Interviewer: The target is acetolactate synthase from Rhodobacterales, possibly just one domain of it: MRGWGCAFAVLSLVSTHVVAEASLPVPSGQPIYLDNVLLDENPGELWLRFRFVAPNIGQTVGRVGYDVSAVDMDHLCKTLAVPYVAQRELMPARVVISLSDTAVAFGESAPGVTQFFEAYRLENADCIWEEF

The starting binder is a nanobody, numbered sequentially along its chain: QVQLVESGGGLVQPGGSLRLSCAASGSISDFLVVGWYRQAPGEQRESVASMYFVGITNYADSVKGRFTISRDNAKNTVALQMNSLKPEDTAVYYCHAKVLGSSGTEDYWGQGTQVTVSS

The predicted pose of the binder on its target:
């Protein structure tokens, strides 16, 4: 009698999160996608964080650098964050716009990921850049 | 929890038109982004059209000028008007919403509606 070989096929249930979104229009024309929005409550103050993926940012030749990306972040603050705050009747102490070249969970270490940030105070429906 | 239900798919000849509709269980005025994606057999799902809560719209280059996204906050619906349809537009079309949840944003998807463009 020849033995029965049962090969267990391990079915890997891979949840694909590959979604080709249409990018947000920004002044540089680089692709930018909204990843996450957070209401970050600290004692005595509320920070509103808009987190984006911008796959082409970087500090090397051929990448979109900080100076170009800062103009894009100002634009995103004015066109998304200001209306969001008004619609939701929020009073954030700060708005943070961040870009990363790949998605990164907030508060996690991400070595090798390029990230650019700008912090703003909202005044008179405008984004006032704040030093860190 | 948000539920999204698509309708309006079907079979249409090249050059024809269809209007897709997506009914939402939550208030779409509270959604950060609403939009339409499509997936053809053997392809990855791709964005077709999206609308941010402030009315900013974006379209895939392949549909720009032919497709129009719209929403009706009172009816709690999102629509995709598809004109000048081509065989290449044949796909399952999904409604999508990005919504602020308790620990950040979450993505919700409808079950999809088939659009077939064939003579």
């Amino acid at each position: 009698m020849r033995g029965w070989g049962c090969a267990f096929a391990v079915l890997s249930l891979v949840s694909t999160h590959v979604v080709a979104e249409a990018s947000l229009p920004v002044p540089s024309g680089q692709p930018i996608y909204l990843d996450n929005v957070l209401l970050d409550e600290n004692p005595g103050e509320l920070w509103l964080r808009f987190r984006f993926v911008a796959p082409n940012i970087g500090q090397t030749v051929g990448r979109v650098g900080y100076d170009v990306s800062a103009v894009d972040m100002d634009h995103l603050c004015k066109t998304l964050a200001v209306p969001y705050v008004a619609q939701r009747e929020l009073m954030p102490a700060r708005v943070v716009i961040s870009l990363s070249d790949t998605a990164v969970a907030f508060g996690e270490s991400a070595p090798g990921v390029t990230q650019f940030f700008e912090a703003y105070r909202l005044e008179n429906a405008d984004c006032i850049w704040e030093e860190f | 929890q948000v539920q999204l239900v698509e309708s309006g798919g079907g079979l249409v000849q090249p050059g024809g038109s269809l209007r897709l509709s997506c009914a939402a269980s939550g208030s779409i005025s509270d959604f950060l982004v609403v939009g339409w994606y499509r997936q053809a057999p053997g392809e990855q799902r791709e964005s077709v059209a999206s609308m941010y809560f402030v009315g900013i719209t974006n379209y895939a280059d392949s549909v720009k000028g032919r497709f129009t996204i719209s929403r009706d906050n009172a009816k709690n619906t999102v629509a995709l008007q598809m004109n000048s349809l081509k065989p290449e537009d044949t796909a399952v079309y999904y409604c999508h919403a990005k919504v602020l949840g308790s620990s950040g944003t979450e993505d919700y998807w409808g079950q999809g509606t088939q659009v077939t463009v064939s003579s």

Where do they meet?

Designer: The site combines a target loop around V19 to P25, a strand around L34 to L39, and a helix bearing L80, P83, Y84 and R88. The nanobody covers it with its CDR loops and some framework. All structures and binding changes here come from computation, not experiment.

Interviewer: Taking the starting design as the current lead, what does Y52F do?

Designer: Y52, in CDR2, rests against the target's L24, L34 and L80. The mutation is predicted to be harmless, though no improvement. Phenylalanine keeps L24 and L34 but loses L80, suggesting that the hydroxyl is dispensable in this pose.

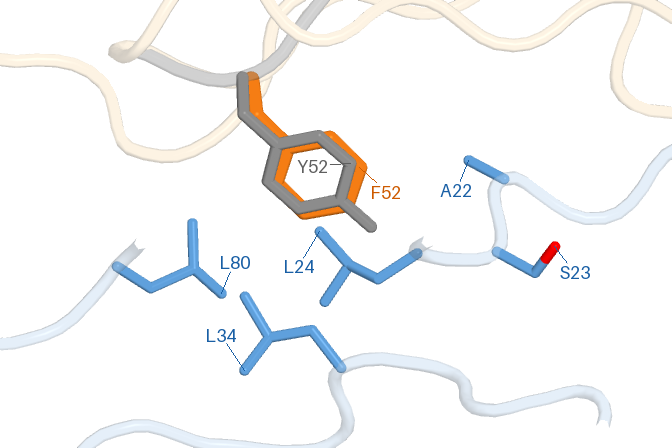
Y52F near target A22, S23, L24, L34 and L80, with the old side chain gray, the new one orange and target residues blue. Each close-up shows one of several predicted models, with close polar atoms joined by dashes; some don't hold up in repeat predictions, and the text doesn't count them.

Interviewer: And L100I, in CDR3?

Designer: L100 lies against the target's V37, L39 and Y84. The variant scores level with the current lead. Isoleucine gives up L39, while the binder's D30 gains a backbone hydrogen bond to target R88. This greasy patch seems to accept either isomer.

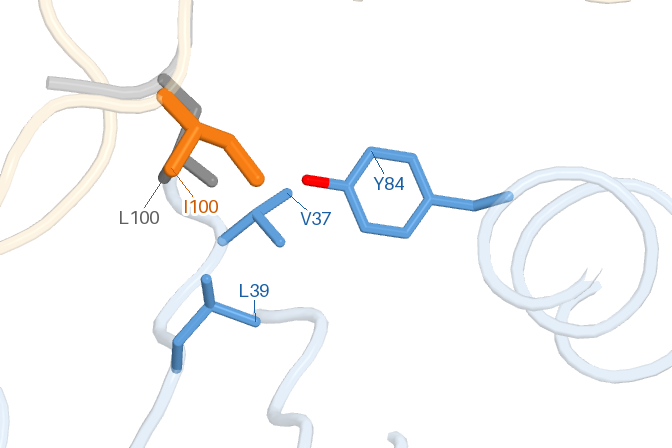
L100I beside target V37, L39 and Y84.

Interviewer: What about Y52K/T105S?

Designer: Besides the leucine-facing Y52, this changes T105 in CDR3, which touches the target's N36 and V37 and hydrogen-bonds to N36 and the D35 backbone. The variant is expected to be a much weaker binder. It has no reliable pose. A charge among leucines is a plausible cause, but the mutations aren't separated.

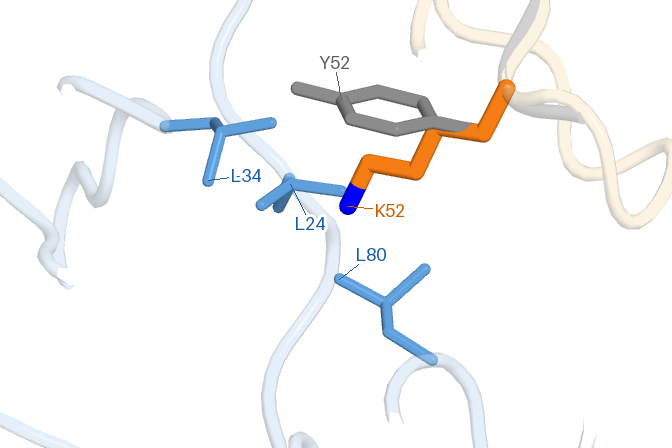
Y52K near target L24, L34 and L80, with the variant overlaid on the earlier pose.

Interviewer: How does N58H/T105K fare?

Designer: N58, in CDR2, touches target A22 and hydrogen-bonds to the S23 backbone, while T105 holds the strand. Predicted binding is about unchanged. Histidine keeps only A22, and lysine makes no lasting contact. New hydrogen bonds may compensate, including binder K98 and G101 to the backbone of target D35 and V37, respectively.

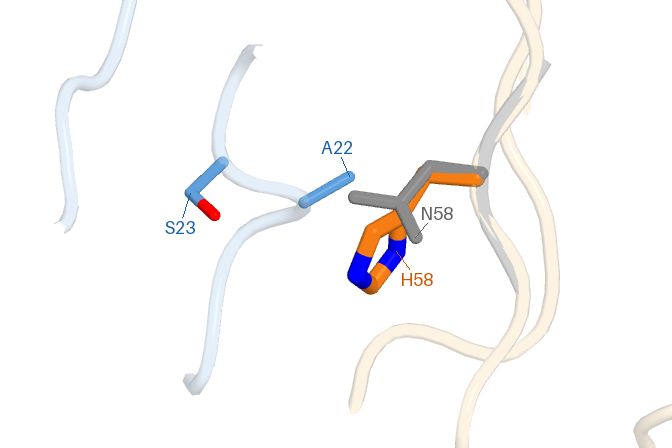
N58H near target A22 and S23, with the old binder overlaid on the new pose.

Interviewer: What happens with Y52V/I56L?

Designer: Both are in CDR2, Y52 on the target's leucines and I56 against its P25. The pair underperforms in silico, and its placement is uncertain. Valine may be too short to fill the ring's space, though I56L could contribute.

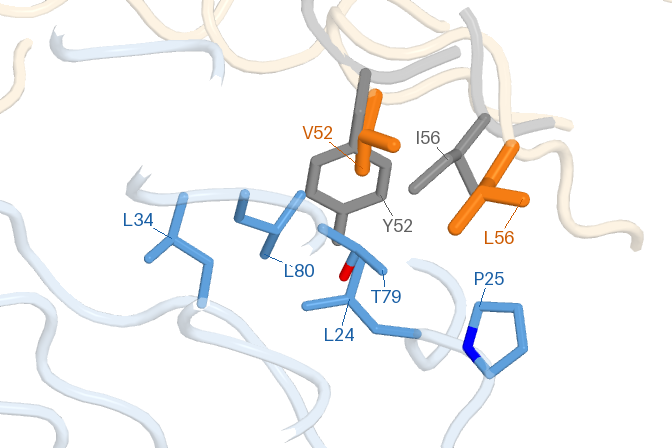
Y52V/I56L with target L24, P25, L34, T79 and L80.

Interviewer: And L32F/V54W?

Designer: L32, in CDR1, contacts the target's V37 and Y84, and V54, in CDR2, meets its P83. This variant scores far below the current lead. No dependable pose emerges. Both side chains grow, so crowding against the helix is a reasonable guess.

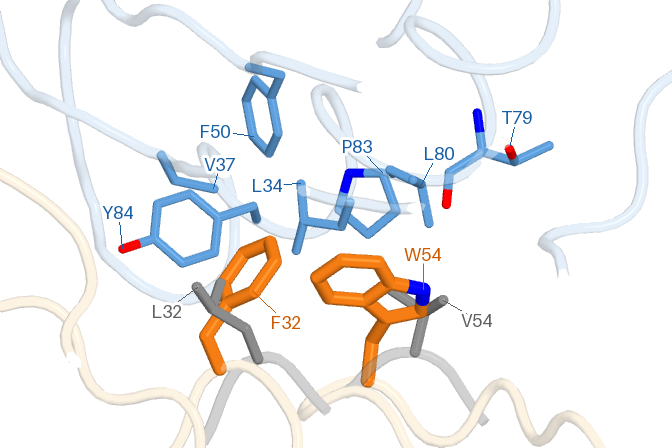
L32F/V54W among target L34, V37, L80, P83 and Y84.

Interviewer: What does T105W do alone?

Designer: It replaces the threonine bonded to the target's D35 and N36, and is predicted to be very harmful. The model cannot settle on a pose. Since lysine was tolerated in a pair, the rigid bulk of tryptophan is a likelier problem than the missing hydroxyl.

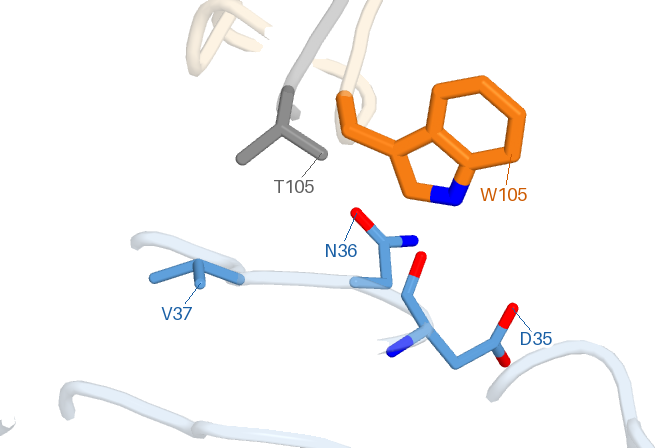
T105W beside target D35, N36 and V37.

Interviewer: How about V54A/L100Y?

Designer: V54 covers target P83, and L100 covers V37, L39 and Y84. The variant is expected to be a weaker binder, with no trustworthy placement. Alanine may leave a gap, or tyrosine may overfill a patch that accepts isoleucine.

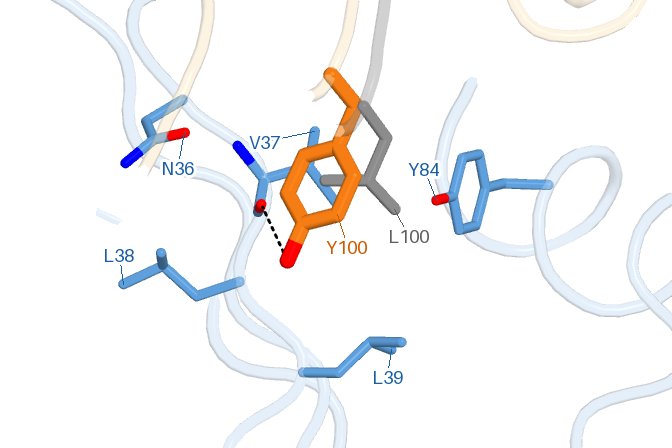
L100Y near target N36, V37, L38, L39 and Y84.

Interviewer: What comes of D30E/S50D?

Designer: D30, in CDR1, forms a salt bridge with target R88, and S50, in CDR2, only grazes A22. Together the mutations are predicted to be neutral. Glutamate touches R88 without the bridge, and aspartate just brushes the target's A20 and A22. The salt bridge therefore looks optional.

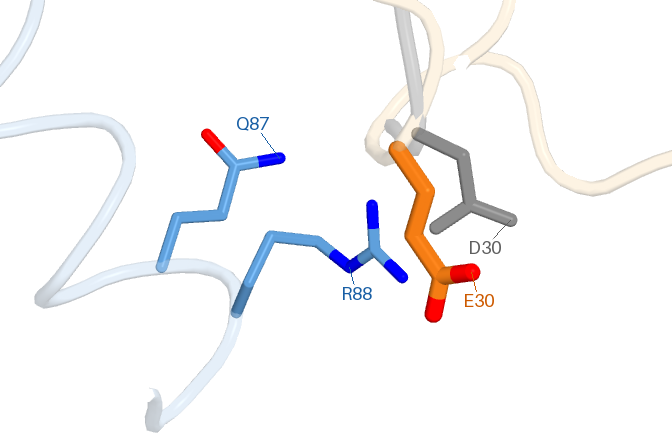
D30E beside target Q87 and R88.

Interviewer: And N58S/T105I?

Designer: N58 bonds to the target's S23 backbone, and T105 to its D35 and N36. The variant performs like the current lead in silico. Serine keeps the S23 bond, while isoleucine leans on target L34 and N36. The binder's L32 shifts from V37 to L34, and L100 loses L39. Nonpolar contact may offset the lost hydrogen bonds.

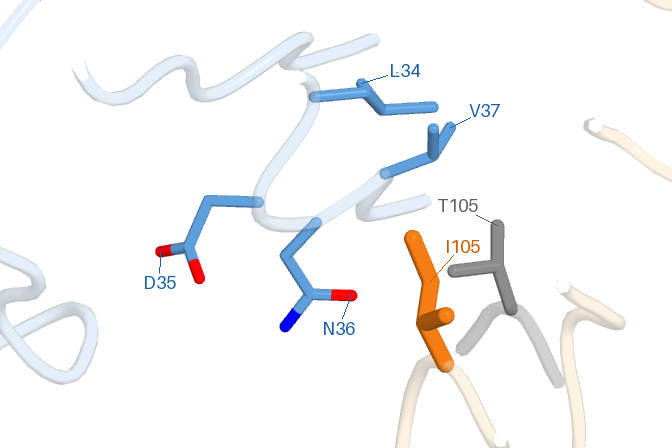
T105I with target L34, D35, N36 and V37.

Interviewer: What about V33D?

Designer: The binder's V33, in CDR1, makes only glancing contact with target L34. The variant scores below the current lead, and its pose is unresolved. So light a contact explains little, but a charge here might be costly to bury or might disturb the loop.

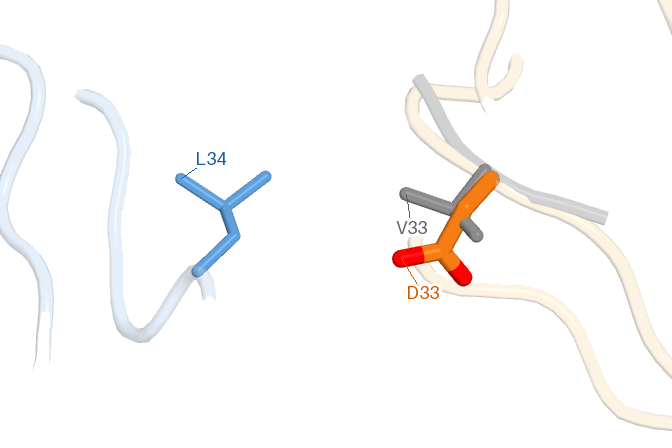
V33D near target L34.

Interviewer: How does Y52K/T105H compare?

Designer: Again Y52 leaves the target's leucines and T105 leaves its strand. This pair underperforms badly in silico, with no credible pose. Both variants carrying Y52K fall far, which casts suspicion on that lysine, although a ring at binder position 105 could also hurt.

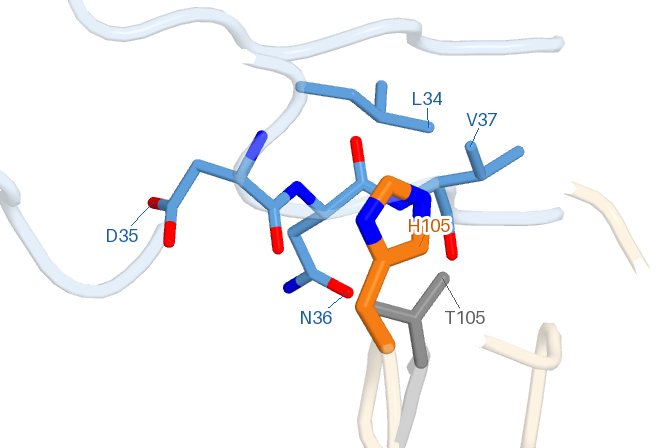
T105H near target L34, D35, N36 and V37, with the variant overlaid on the earlier pose.

Interviewer: And L100I/G104R?

Designer: L100 sits on the target's V37, L39 and Y84, while G104, also in CDR3, skims N36, V37 and L38. The combination is predicted to make little difference. Isoleucine now keeps V37 and L39, and arginine still only skims the strand, perhaps pointing toward solvent.

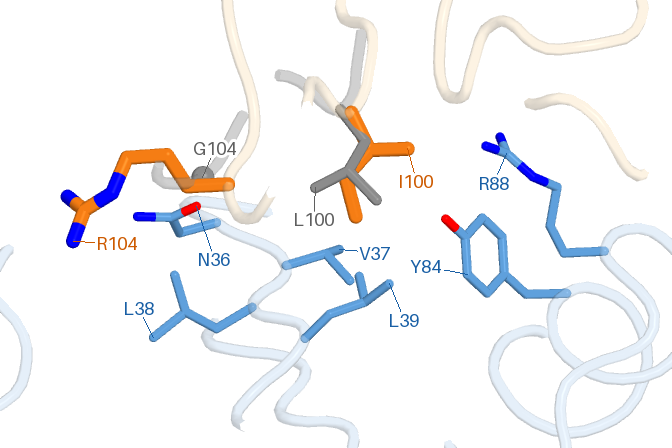
L100I/G104R with target N36, V37, L38, L39, Y84 and R88.

Interviewer: What does V34I/V54T do?

Designer: The binder's V34, in CDR1, has no persistent target contact, and V54 touches target P83. The variant scores about even with the current lead. Isoleucine stays out of the interface and threonine retains P83, probably because its shape resembles valine's.

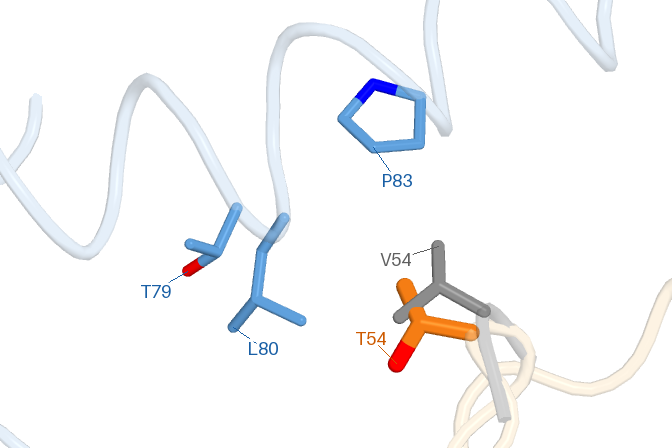
V54T beside target T79, L80 and P83.

Interviewer: What about N58S/V99I?

Designer: N58 meets the target's A22 and S23, while V99, in CDR3, makes no regular contact. The variant outperforms the current lead in silico and takes its place. Serine keeps asparagine's contacts, and isoleucine adds none. Elsewhere, binder L32 gains target L34, K98 bonds to the D35 backbone and D30's backbone bonds to R88, while T105 loses its hydrogen bonds to N36. The loops may settle differently, but similar contacts appear in neutral variants, so the gain isn't clearly explained and neither mutation can take sole credit.

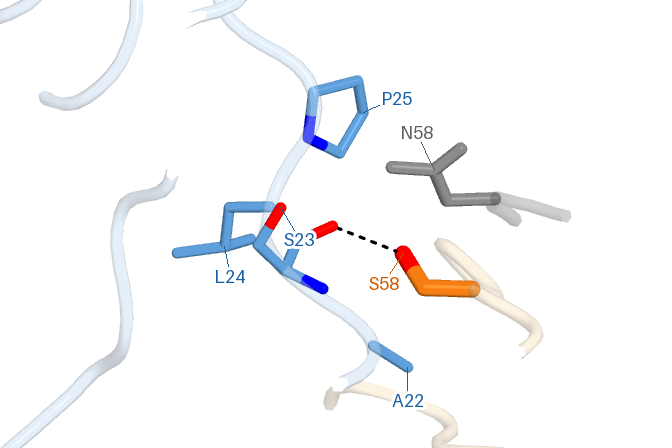
N58S near target A22, S23, L24 and P25.

Interviewer: With those carried forward, what does K98L do?

Designer: K98, in CDR3, hydrogen-bonds to the backbone of target D35 in the current lead. The variant is expected to be a much stronger binder and becomes the lead. Leucine only brushes the target's H17, L34 and D35, but the pose shifts. Binder S29 gains a hydrogen bond to Q87, D30's backbone bond moves from R88 to Y84, and Y52 reaches A20. L32 loses V37, and S58 loses its S23 bond. Removing a charge near target L34 may let the whole nanobody seat better.

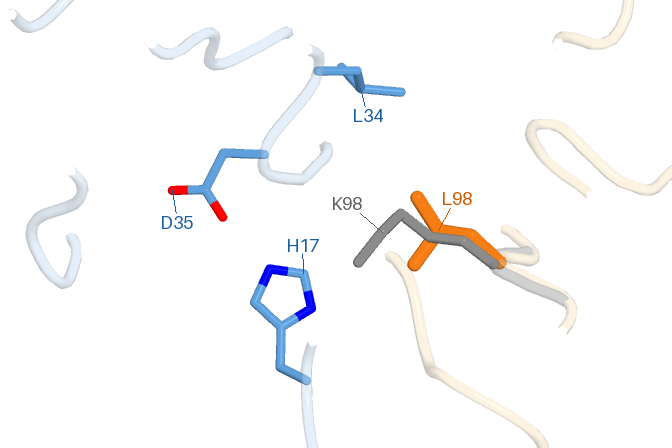
K98L near target H17, L34 and D35, with the old binder overlaid on the new pose.

Interviewer: Which design comes out best overall?

Designer: The one carrying N58S/K98L/V99I, which scores far above the start and has a confidently modelled interface: QVQLVESGGGLVQPGGSLRLSCAASGSISDFLVVGWYRQAPGEQRESVASMYFVGITSYADSVKGRFTISRDNAKNTVALQMNSLKPEDTAVYYCHALILGSSGTEDYWGQGTQVTVSS

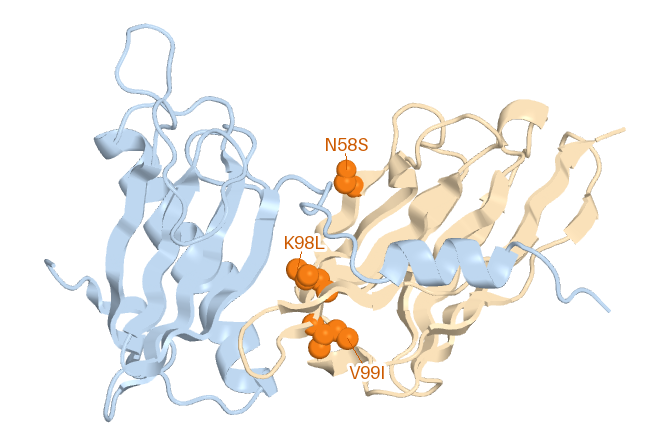
The whole final complex, with the target pale blue, the binder pale orange and side chains that differ from the start as orange spheres.

Interviewer: So what does this target want from a binder?

Designer: The predictions favor a well-fitted nonpolar center edged with hydrogen bonds. Binder position 52 seems to need an aromatic ring against target L24 and L34, and in the final pose Y52 also bonds to the A22 and L34 backbone. Binder L32, F53 and V54 cover the helix around P83 and Y84, with threonine tolerated at 54. Position 100 suits leucine or isoleucine against the target's V37 and L39. At the edges, binder S29 and D30 bond to the helix, S103 and T105 pair with the strand's backbone, and D107 and W109 hold target H17 and T16.

Leucine is clearly favored over lysine at binder position 98, in a design that also has S58 and I99. The predictions argue against tryptophan at 105 and aspartate at 33. Less certainly, because the evidence comes from paired mutations, they disfavor lysine or valine at 52, bulky rings at 32, 54 or 100, and alanine at 54.